Q: What is the target, and where does the binder sit?

A: It is 2-hydroxychromene-2-carboxylate isomerase from Bacteriovoracales, possibly one domain of it. The site spans several helices and loops, which an 88-residue minibinder meets with two helices of its own. Structures and outcomes here are all computed, so every verdict on binding is a prediction.

Q: The target sequence is: MEKKIEYYFDFLSPYSYLSWTWFREEIQKLKDKGYAIEFIPVSLAQVITSYETKGPAEIETKRNYLFKDCLRKSLKRGVPFVLPRNLPFNSLYVLRMIMAADESQKESLIDLFFRAGWEFGKDIGDSDPLEEILNEAGHPASDLLERVGSKEMRKAIKDNNQRALARGVFGVPSFYVEGELFWGDDSKEFFCDFVNGKDKYNEDEYNYFAKNYPIMNS

The starting binder is: MRFALKMLQLAVDQVADSQDDLDDEELRRYADRFFRVLIQIVGEAASSGDEEAREDLEEILEAYEEFQRGEIEDPIERLQELIRKILR

A model of the two together, with the target as the first chain:
Amino acid sequence: MEKKIEYYFDFLSPYSYLSWTWFREEIQKLKDKGYAIEFIPVSLAQVITSYETKGPAEIETKRNYLFKDCLRKSLKRGVPFVLPRNLPFNSLYVLRMIMAADESQKESLIDLFFRAGWEFGKDIGDSDPLEEILNEAGHPASDLLERVGSKEMRKAIKDNNQRALARGVFGVPSFYVEGELFWGDDSKEFFCDFVNGKDKYNEDEYNYFAKNYPIMNS
Amino acid sequence: MRFALKMLQLAVDQVADSQDDLDDEELRRYADRFFRVLIQIVGEAASSGDEEAREDLEEILEAYEEFQRGEIEDPIERLQELIRKILR
């Protein structure tokens, strides 16, 4: 049975960008270990509202901490980090483009859109800048832009959002593998330990908490 | 308040973009959720003493009552209008 890693992300999320900067370097190694990797673009706005809550960027003190944290992480990793000019932007077009693309193109498109927004500060929420970005990268811009309005692509993102909620995804980035969910850029070490067979997490201890503590059954 | 409203606006606009693909029950479930989130966001500002937010909250609560009574023909459009007014 093929082992699968489900990568849930939104281009609107700065932490999805940061996690991509290391995850893209792990993909081939994970495939060599027998993992199939599924790229699942989701709308973070839909995920947040489905839980009737605020994401950290929606709370001023958390937002201030969040962007400083992103800057520190980008410096530590040696990757660029800038804010797109129109934040929050509507990522729906680029999310749908990932679903419209051939499987073999998805990694390059994901990389292109993350870098366009968070490395170069371009407006990836608007079709005109997207057309230019795609053409310069050698992708068929008119075909992709035509498909993003289709009923099929609207359904694809709706289905992805529903799938994410069914997995217990409450934010992005999220990695789902063999029944375990790893949320956020900060979970890198735990995710890597898990897929390398080094995770010493004890399910029996969690099951004891789940059974015996009233808060776990509120 | 403004960033949270813009995030809600994105969610509402995304549902509006796909509105023709959703049945009435789905649309009403989305609208109900969006109203509750909008009330939460504006209600926090109103409870902090923002008088304009208090006036906005009164309008939102009235619209939510109309929605609950089935008196709004296009609740997603109504939500878009309410959010745009506050963000103006």
């Amino acid at each position: 049975m093929e082992k699968k890693i489900e990568y849930y992300f939104d281009f609107l999320s700065p932490y999805s960008y940061l996690s991509w900067t290391w995850f893209r370097e792990e993909i081939q190694k994970l495939k060599d270990k027998g993992y199939a990797i599924e790229f699942i673009p989701v709308s973070l706005a839909q995920v947040i509202t489905s839980y009737e809550t605020k994401g950290p960027a929606e709370i001023e003190t958390k937002r201030n901490y969040l962007f400083k944290d992103c800057l520190r992480k980008s410096l530590k990793r040696g990757v660029p980090f800038v804010l797109p000019r129109n934040l929050p932007f509507n990522s729906l077009y680029v999310l749908r483009m990932i679903m419209a693309a051939d499987e073999s193109q998805k990694e390059s498109l994901i990389d292109l859109f993350f870098r366009a927004g968070w490395e170069f500060g371009k407006d990836i929420g608007d079709s005109d800048p997207l057309e230019e970005i795609l053409n310069e990268a050698g992708h068929p811009a008119s075909d992709l832009l035509e498909r993003v309005g289709s009923k099929e692509m609207r359904k694809a993102i709706k289905d992805n959002n529903q799938r994410a909620l069914a997995r217990g995804v409450f934010g992005v980035p999220s990695f789902y593998v063999e029944g375990e969910l790893f949320w956020g850029d900060d979970s890198k070490e735990f995710f890597c330990d898990f897929v390398n067979g080094k995770d010493k997490y004890n399910e029996d201890e969690y099951n004891y908490f789940a059974k015996n503590y009233p808060i776990m059954n509120s | 308040m403004r960033f949270a409203l813009k995030m809600l606006q994105l969610a509402v606009d995304q549902v509006a973009d796909s509105q023709d693909d959703l049945d009435d029950e789905e649309l009403r479930r989305y609208a109900d959720r969006f109203f509750r989130v909008l009330i939460q966001i504006v209600g926090e500002a109103a409870s902090s003493g923002d008088e304009e937010a208090r006036e906005d909250l009164e309008e939102i609560l009235e619209a939510y009552e109309e929605f609950q009574r089935g008196e709004i023909e296009d609740p997603i459009e109504r939500l878009q209008e309410l959010i745009r007014k506050i963000l103006r």

Each variant edits the best design so far and is compared with it. What comes of F3H and A11L? Binder Phe3 rests against target Ala57, Glu58, Arg63, Leu87 and Pro88, while binder Ala11 touches Ala45 and hydrogen-bonds to Gln46 through its backbone.

A: A large predicted loss, with no reliable placement of the binder. Leucine may crowd a tight spot, though histidine could also be responsible.

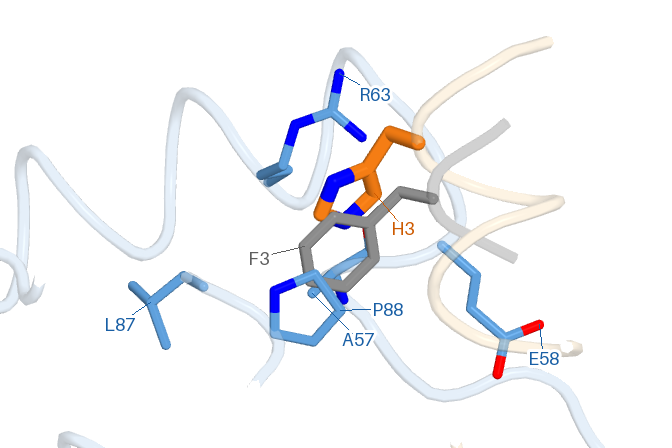
F3H beside target Ala57, Glu58, Arg63, Leu87 and Pro88, with the old side chain gray, the new one orange and target residues blue. In every panel, a dashed line is a polar contact in that particular model; the description keeps to bonds found in a majority of the models.

Q: What about A4V, E26D and E44K? Binder Ala4 touches target Glu58, and the two glutamates form salt bridges with target Lys158 and Lys54, respectively.

A: The predicted loss is large. Val4 meets target Pro56 and Glu60 instead, and both bridges vanish. Shortening one acid and reversing the other's charge probably spoils the pairing.

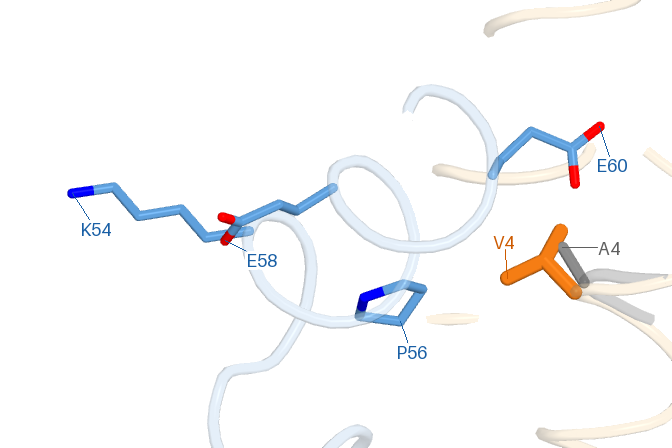
A4V with target Lys54, Pro56, Glu58 and Glu60.

Q: And R36K with Q40L? Binder Arg36 makes a salt bridge to target Glu52, which binder Gln40 only grazes.

A: This brings a predicted gain, and both edits carry forward. Lys36 keeps the bridge and Leu40 settles against target Thr53, while binder Phe34 and Ile41 pick up target Thr49 and Lys54. Added nonpolar contact may explain it.

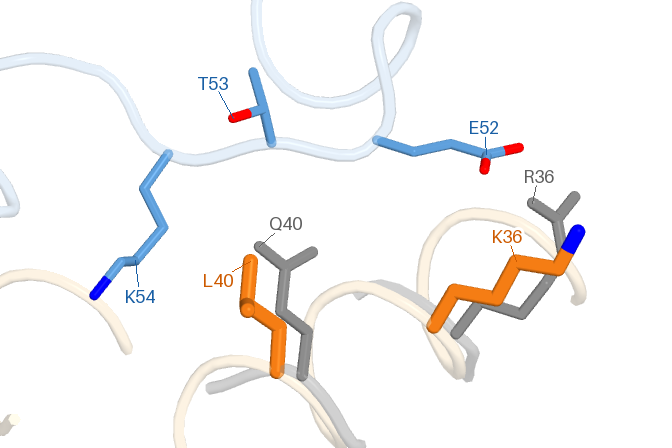
Q40L and R36K with target Glu52, Thr53 and Lys54.

Q: How do L10F, R33M and E44Y fare? Binder Leu10 lies on the target's Pro88, Phe89 and Asn90 loop, Arg33 touches target Glu52, and Glu44 pairs with target Lys54.

A: They give a large predicted loss. Phe10 keeps the loop contacts and Met33 touches target Ser50, but Tyr44 hardly reaches Lys54. Bridges to target Arg154 and Lys158 also disappear, so lost charge pairing is a plausible cause.

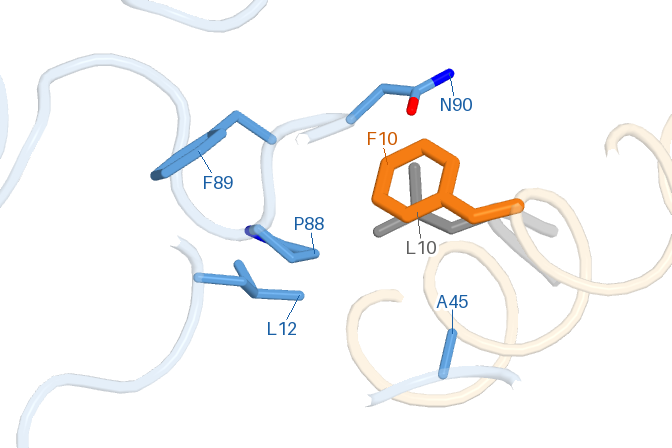
L10F with target Leu12, Ala45, Pro88, Phe89 and Asn90.

Q: What follows from A11Q, R33H and E44T? The original residues contact target Ala45 and Gln46, Glu52, and Lys54, respectively.

A: A large loss is predicted, and no dependable complex emerges. Crowding at binder position 11 or removal of the Lys54 bridge could each contribute.

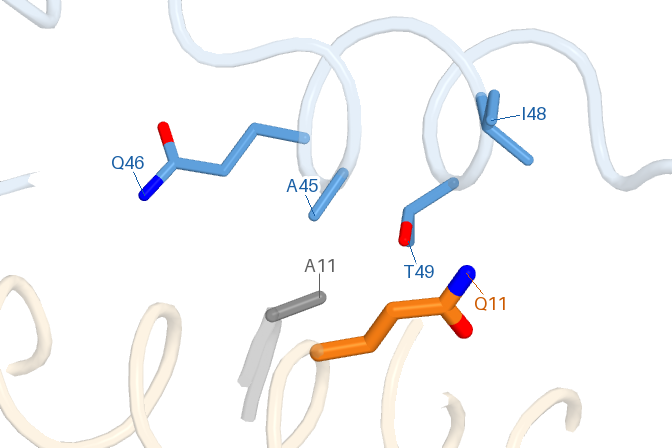
A11Q with target Ala45, Gln46, Ile48 and Thr49.

Q: What about L10Y, L22D and I41K? Binder Leu10 sits on the target's Pro88 loop, Leu22 on target Lys158, and Ile41 on target Lys54.

A: The result is a predicted loss. Tyr10 hydrogen-bonds to the Pro88 backbone and Lys41 pairs with target Glu58, but Asp22 has no lasting contact. Binder Met7 loses Glu58 and Gln14 loses target Ser43, so the new polar links may not repay those given up.

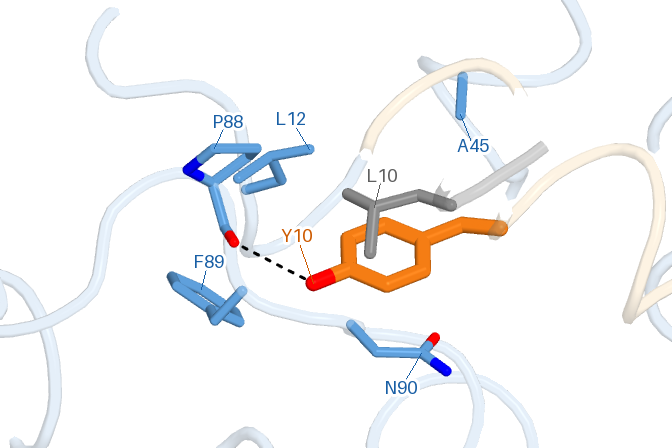
L10Y with target Leu12, Ala45, Pro88, Phe89 and Asn90.

Q: And F3Y with L22M? Binder Phe3 occupies the patch around target Arg63 and Pro88, and Leu22 leans on target Lys158.

A: Predicted binding is essentially unchanged, and neither edit is kept. Both replacements retain the same partners, suggesting that a similar ring and another greasy chain serve equally well.

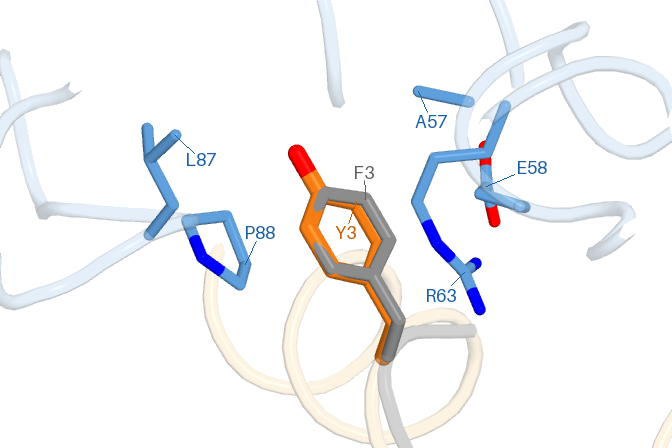
F3Y with target Ala57, Glu58, Arg63, Leu87 and Pro88.

Q: What happens with A11H and F34Y? Binder Ala11 sits against target Ala45 and Gln46, and Phe34 against target Thr49.

A: There is a large predicted loss, with no trustworthy binding arrangement. Leucine, glutamine and histidine at binder position 11 all accompany this result, suggesting little room there, although none is tested alone.

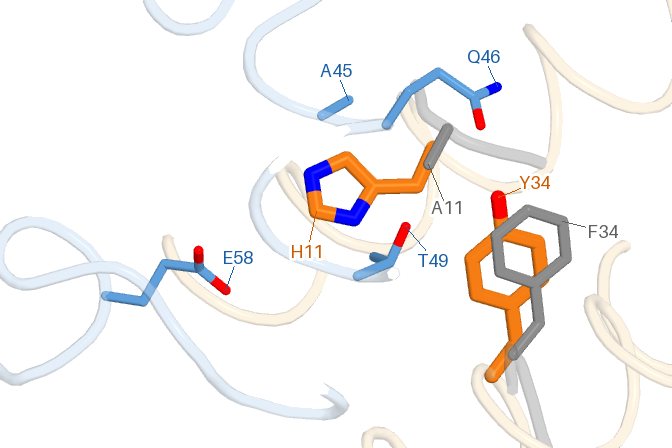
A11H and F34Y with target Ala45, Gln46, Thr49 and Glu58.

Q: How about M7H and L10I? Binder Met7 touches target Leu12, Ala45, Glu58 and Pro88, and Leu10 covers the Pro88 loop.

A: The prediction stays about level, so the pair is not adopted. His7 keeps only Glu58 and Pro88, while Ile10 preserves the loop contacts. Either both edits are tolerated or their effects cancel.

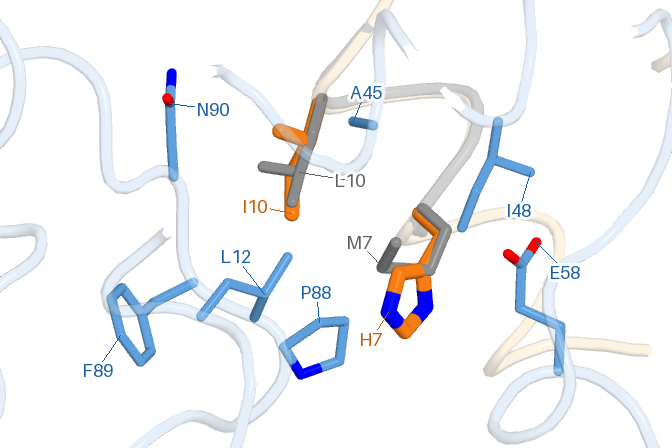
M7H and L10I with target Leu12, Ala45, Ile48, Glu58, Pro88, Phe89 and Asn90.

Q: And L10P with D17P? Binder Leu10 rests on that same loop, and Asp17 forms a salt bridge with target Arg96.

A: These produce a large predicted loss. Pro10 retains only target Asn90, and Pro17 trades the bridge for contact with target Arg154. Proline lacks a backbone hydrogen-bond donor, so these edits probably distort the first helix.

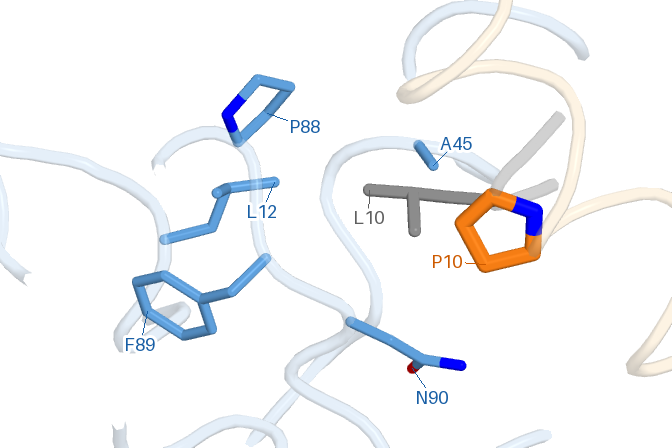
L10P with target Leu12, Ala45, Pro88, Phe89 and Asn90.

Q: What do V15T and S18I do? Binder Val15 brushes target Gln46, and Ser18 touches target Arg154.

A: They yield a predicted gain and join the best design so far. Thr15 hydrogen-bonds to Gln46, while Ile18 lies against Arg154 and Lys158, whose long carbon stems can suit a nonpolar neighbor. This apparently outweighs losing binder Gln14's bond to Gln46 and Asp21's bridge to Arg154.

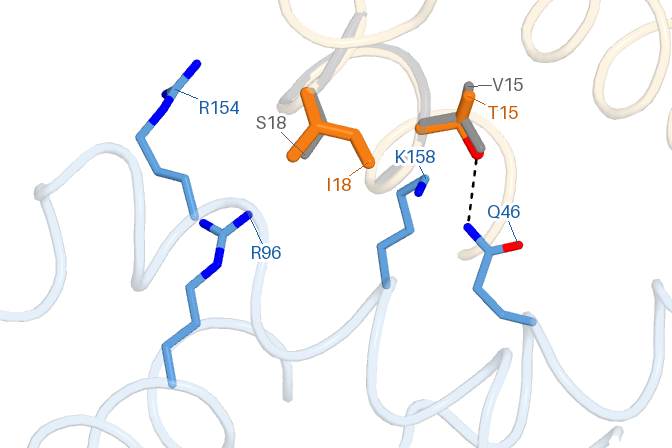
S18I and V15T with target Gln46, Arg96, Arg154 and Lys158.

Q: What about L10I, R33K and F34K? Binder Leu10 lies on the Pro88 loop. Arg33 now hydrogen-bonds to target Ser50 and, like Phe34, touches target Thr49.

A: A gain is predicted, and all three are kept. Ile10 adds target Ala45. Lys33 bonds to the Ser50 backbone and pairs with target Glu52, Lys34 hydrogen-bonds to target Gln46 and Thr49, and binder Asp21 regains its bridge. The lysines seem suited to this polar surface, but no edit can take sole credit.

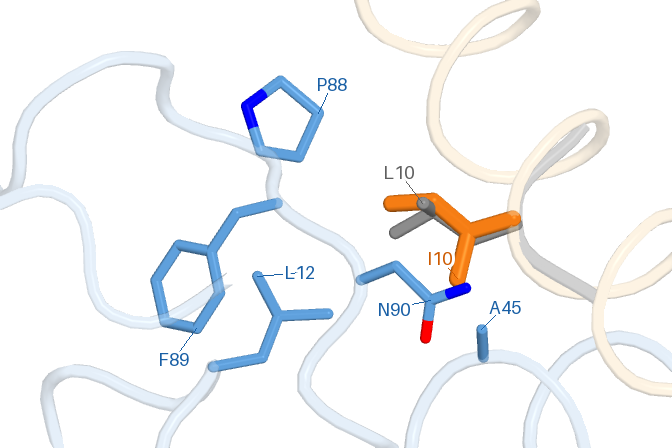
L10I with target Leu12, Ala45, Pro88, Phe89 and Asn90.

Q: How do K6V, Q14W and D17Q fare? Binder Lys6 touches target Pro88, Gln14 hydrogen-bonds to target Ser43 and Asn90, and Asp17 pairs with target Arg96.

A: They amount to a predicted loss. Val6 keeps Pro88, and Trp14 reaches target Gln46, Leu92, Ile157 and Lys158 but forfeits the hydrogen bonds. Gln17 bonds to Arg96 without a charge. Bulk probably substitutes poorly for this polar network, which also loses bonds to Gln46.

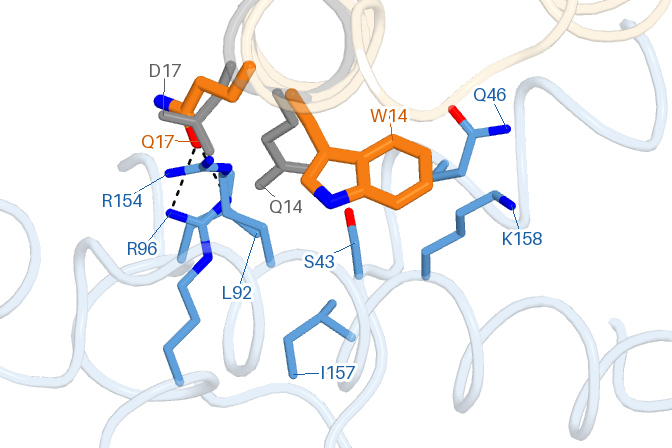
Q14W and D17Q with target Ser43, Gln46, Leu92, Arg96, Arg154, Ile157 and Lys158.

Q: And I10W with E44W? Binder Ile10 fits against target Ala45 and the Pro88 loop, and Glu44 pairs with target Lys54.

A: The predicted loss is large, leaving the binder's position unresolved. Tryptophan may be too big at position 10, and it cannot form a salt bridge at 44.

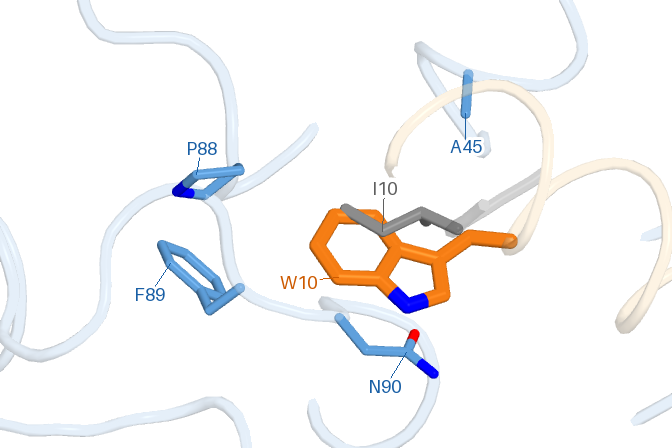
I10W with target Ala45, Pro88, Phe89 and Asn90.

Q: What comes of F3L and A4V? Binder Phe3 contacts target Ala57, Glu58, Arg63 and Pro88, and Ala4 contacts Glu58.

A: A predicted loss follows. Leu3 keeps only Arg63 and Pro88, Val4 adds target Lys54, and binder Lys6 leaves Pro88. Leucine may cover this patch less well than a ring, though valine could share the cost.

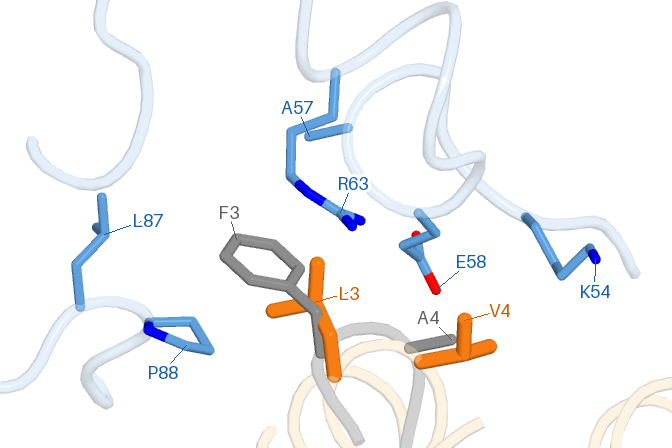
F3L and A4V with target Lys54, Ala57, Glu58, Arg63, Leu87 and Pro88.

Q: What about L8H, I10M and Y30A? Binder Leu8 skims target Thr49, Ile10 meets target Ala45 and the Pro88 loop, and Tyr30 grazes target Gln46 and Lys158.

A: The variant shows a predicted loss. His8 still skims Thr49, Met10 adds target Leu12, and Ala30 makes no stable contact. Binder Lys34 loses its bond to Thr49, and Gln14 and Asp17 lose some packing, but the contacts do not clearly identify a cause.

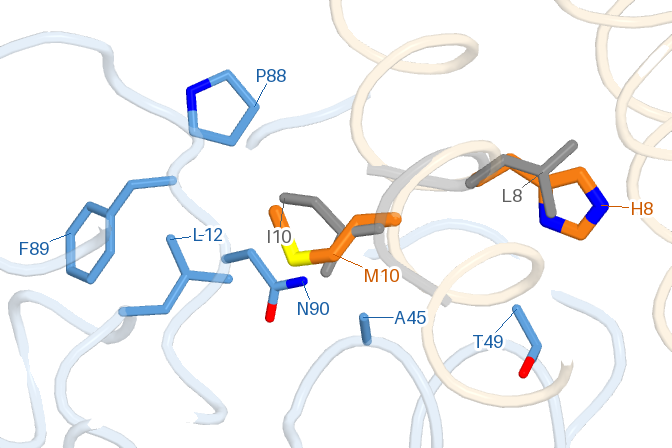
I10M and L8H with target Leu12, Ala45, Thr49, Pro88, Phe89 and Asn90.

Q: Which design is best overall?

A: The one carrying L10I, V15T, S18I, R33K, F34K, R36K and Q40L, a large predicted gain over the start with a confidently modeled interface.

Its sequence is: MRFALKMLQIAVDQTADIQDDLDDEELRRYADKKFKVLILIVGEAASSGDEEAREDLEEILEAYEEFQRGEIEDPIERLQELIRKILR

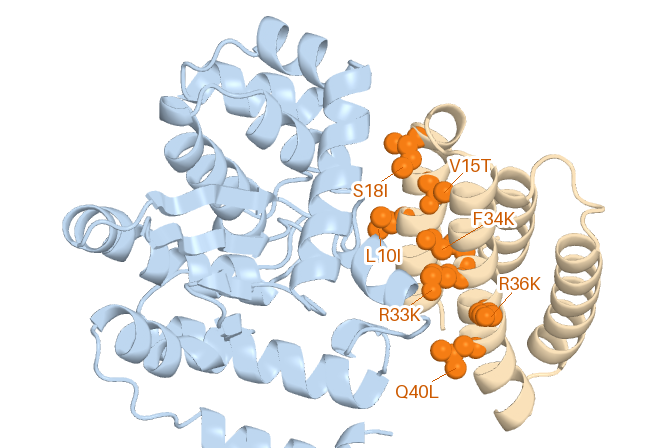
The final complex, with the target pale blue, the binder pale orange and side chains changed from the start as orange spheres.

Q: What does this target want from a binder?

A: On the binder's first helix, the predictions favor an aromatic Phe or Tyr at 3, small alanines at 4 and 11, and Ile or Leu at 10 against the target's Pro88 loop. Position 7 accepts Met and apparently His. Binder Gln14 and Thr15 supply hydrogen bonds to target Ser43, Asn90 and Gln46, while nonpolar residues at 18 and 22 rest on target Lys158.

They also favor matched charges, with binder acids at 17, 21, 26 and 44 facing target Arg96, Arg154, Lys158 and Lys54. Binder lysines at 33 and 36 pair with target Glu52, Lys34 bonds to target Gln46 and Thr49, and Leu40 covers target Thr53.

The predictions disfavor enlarging binder Ala11, placing rings at 10 or tryptophan at 14, putting prolines in the first helix, and replacing Glu44. Since every variant combines edits, each single-position preference remains an inference.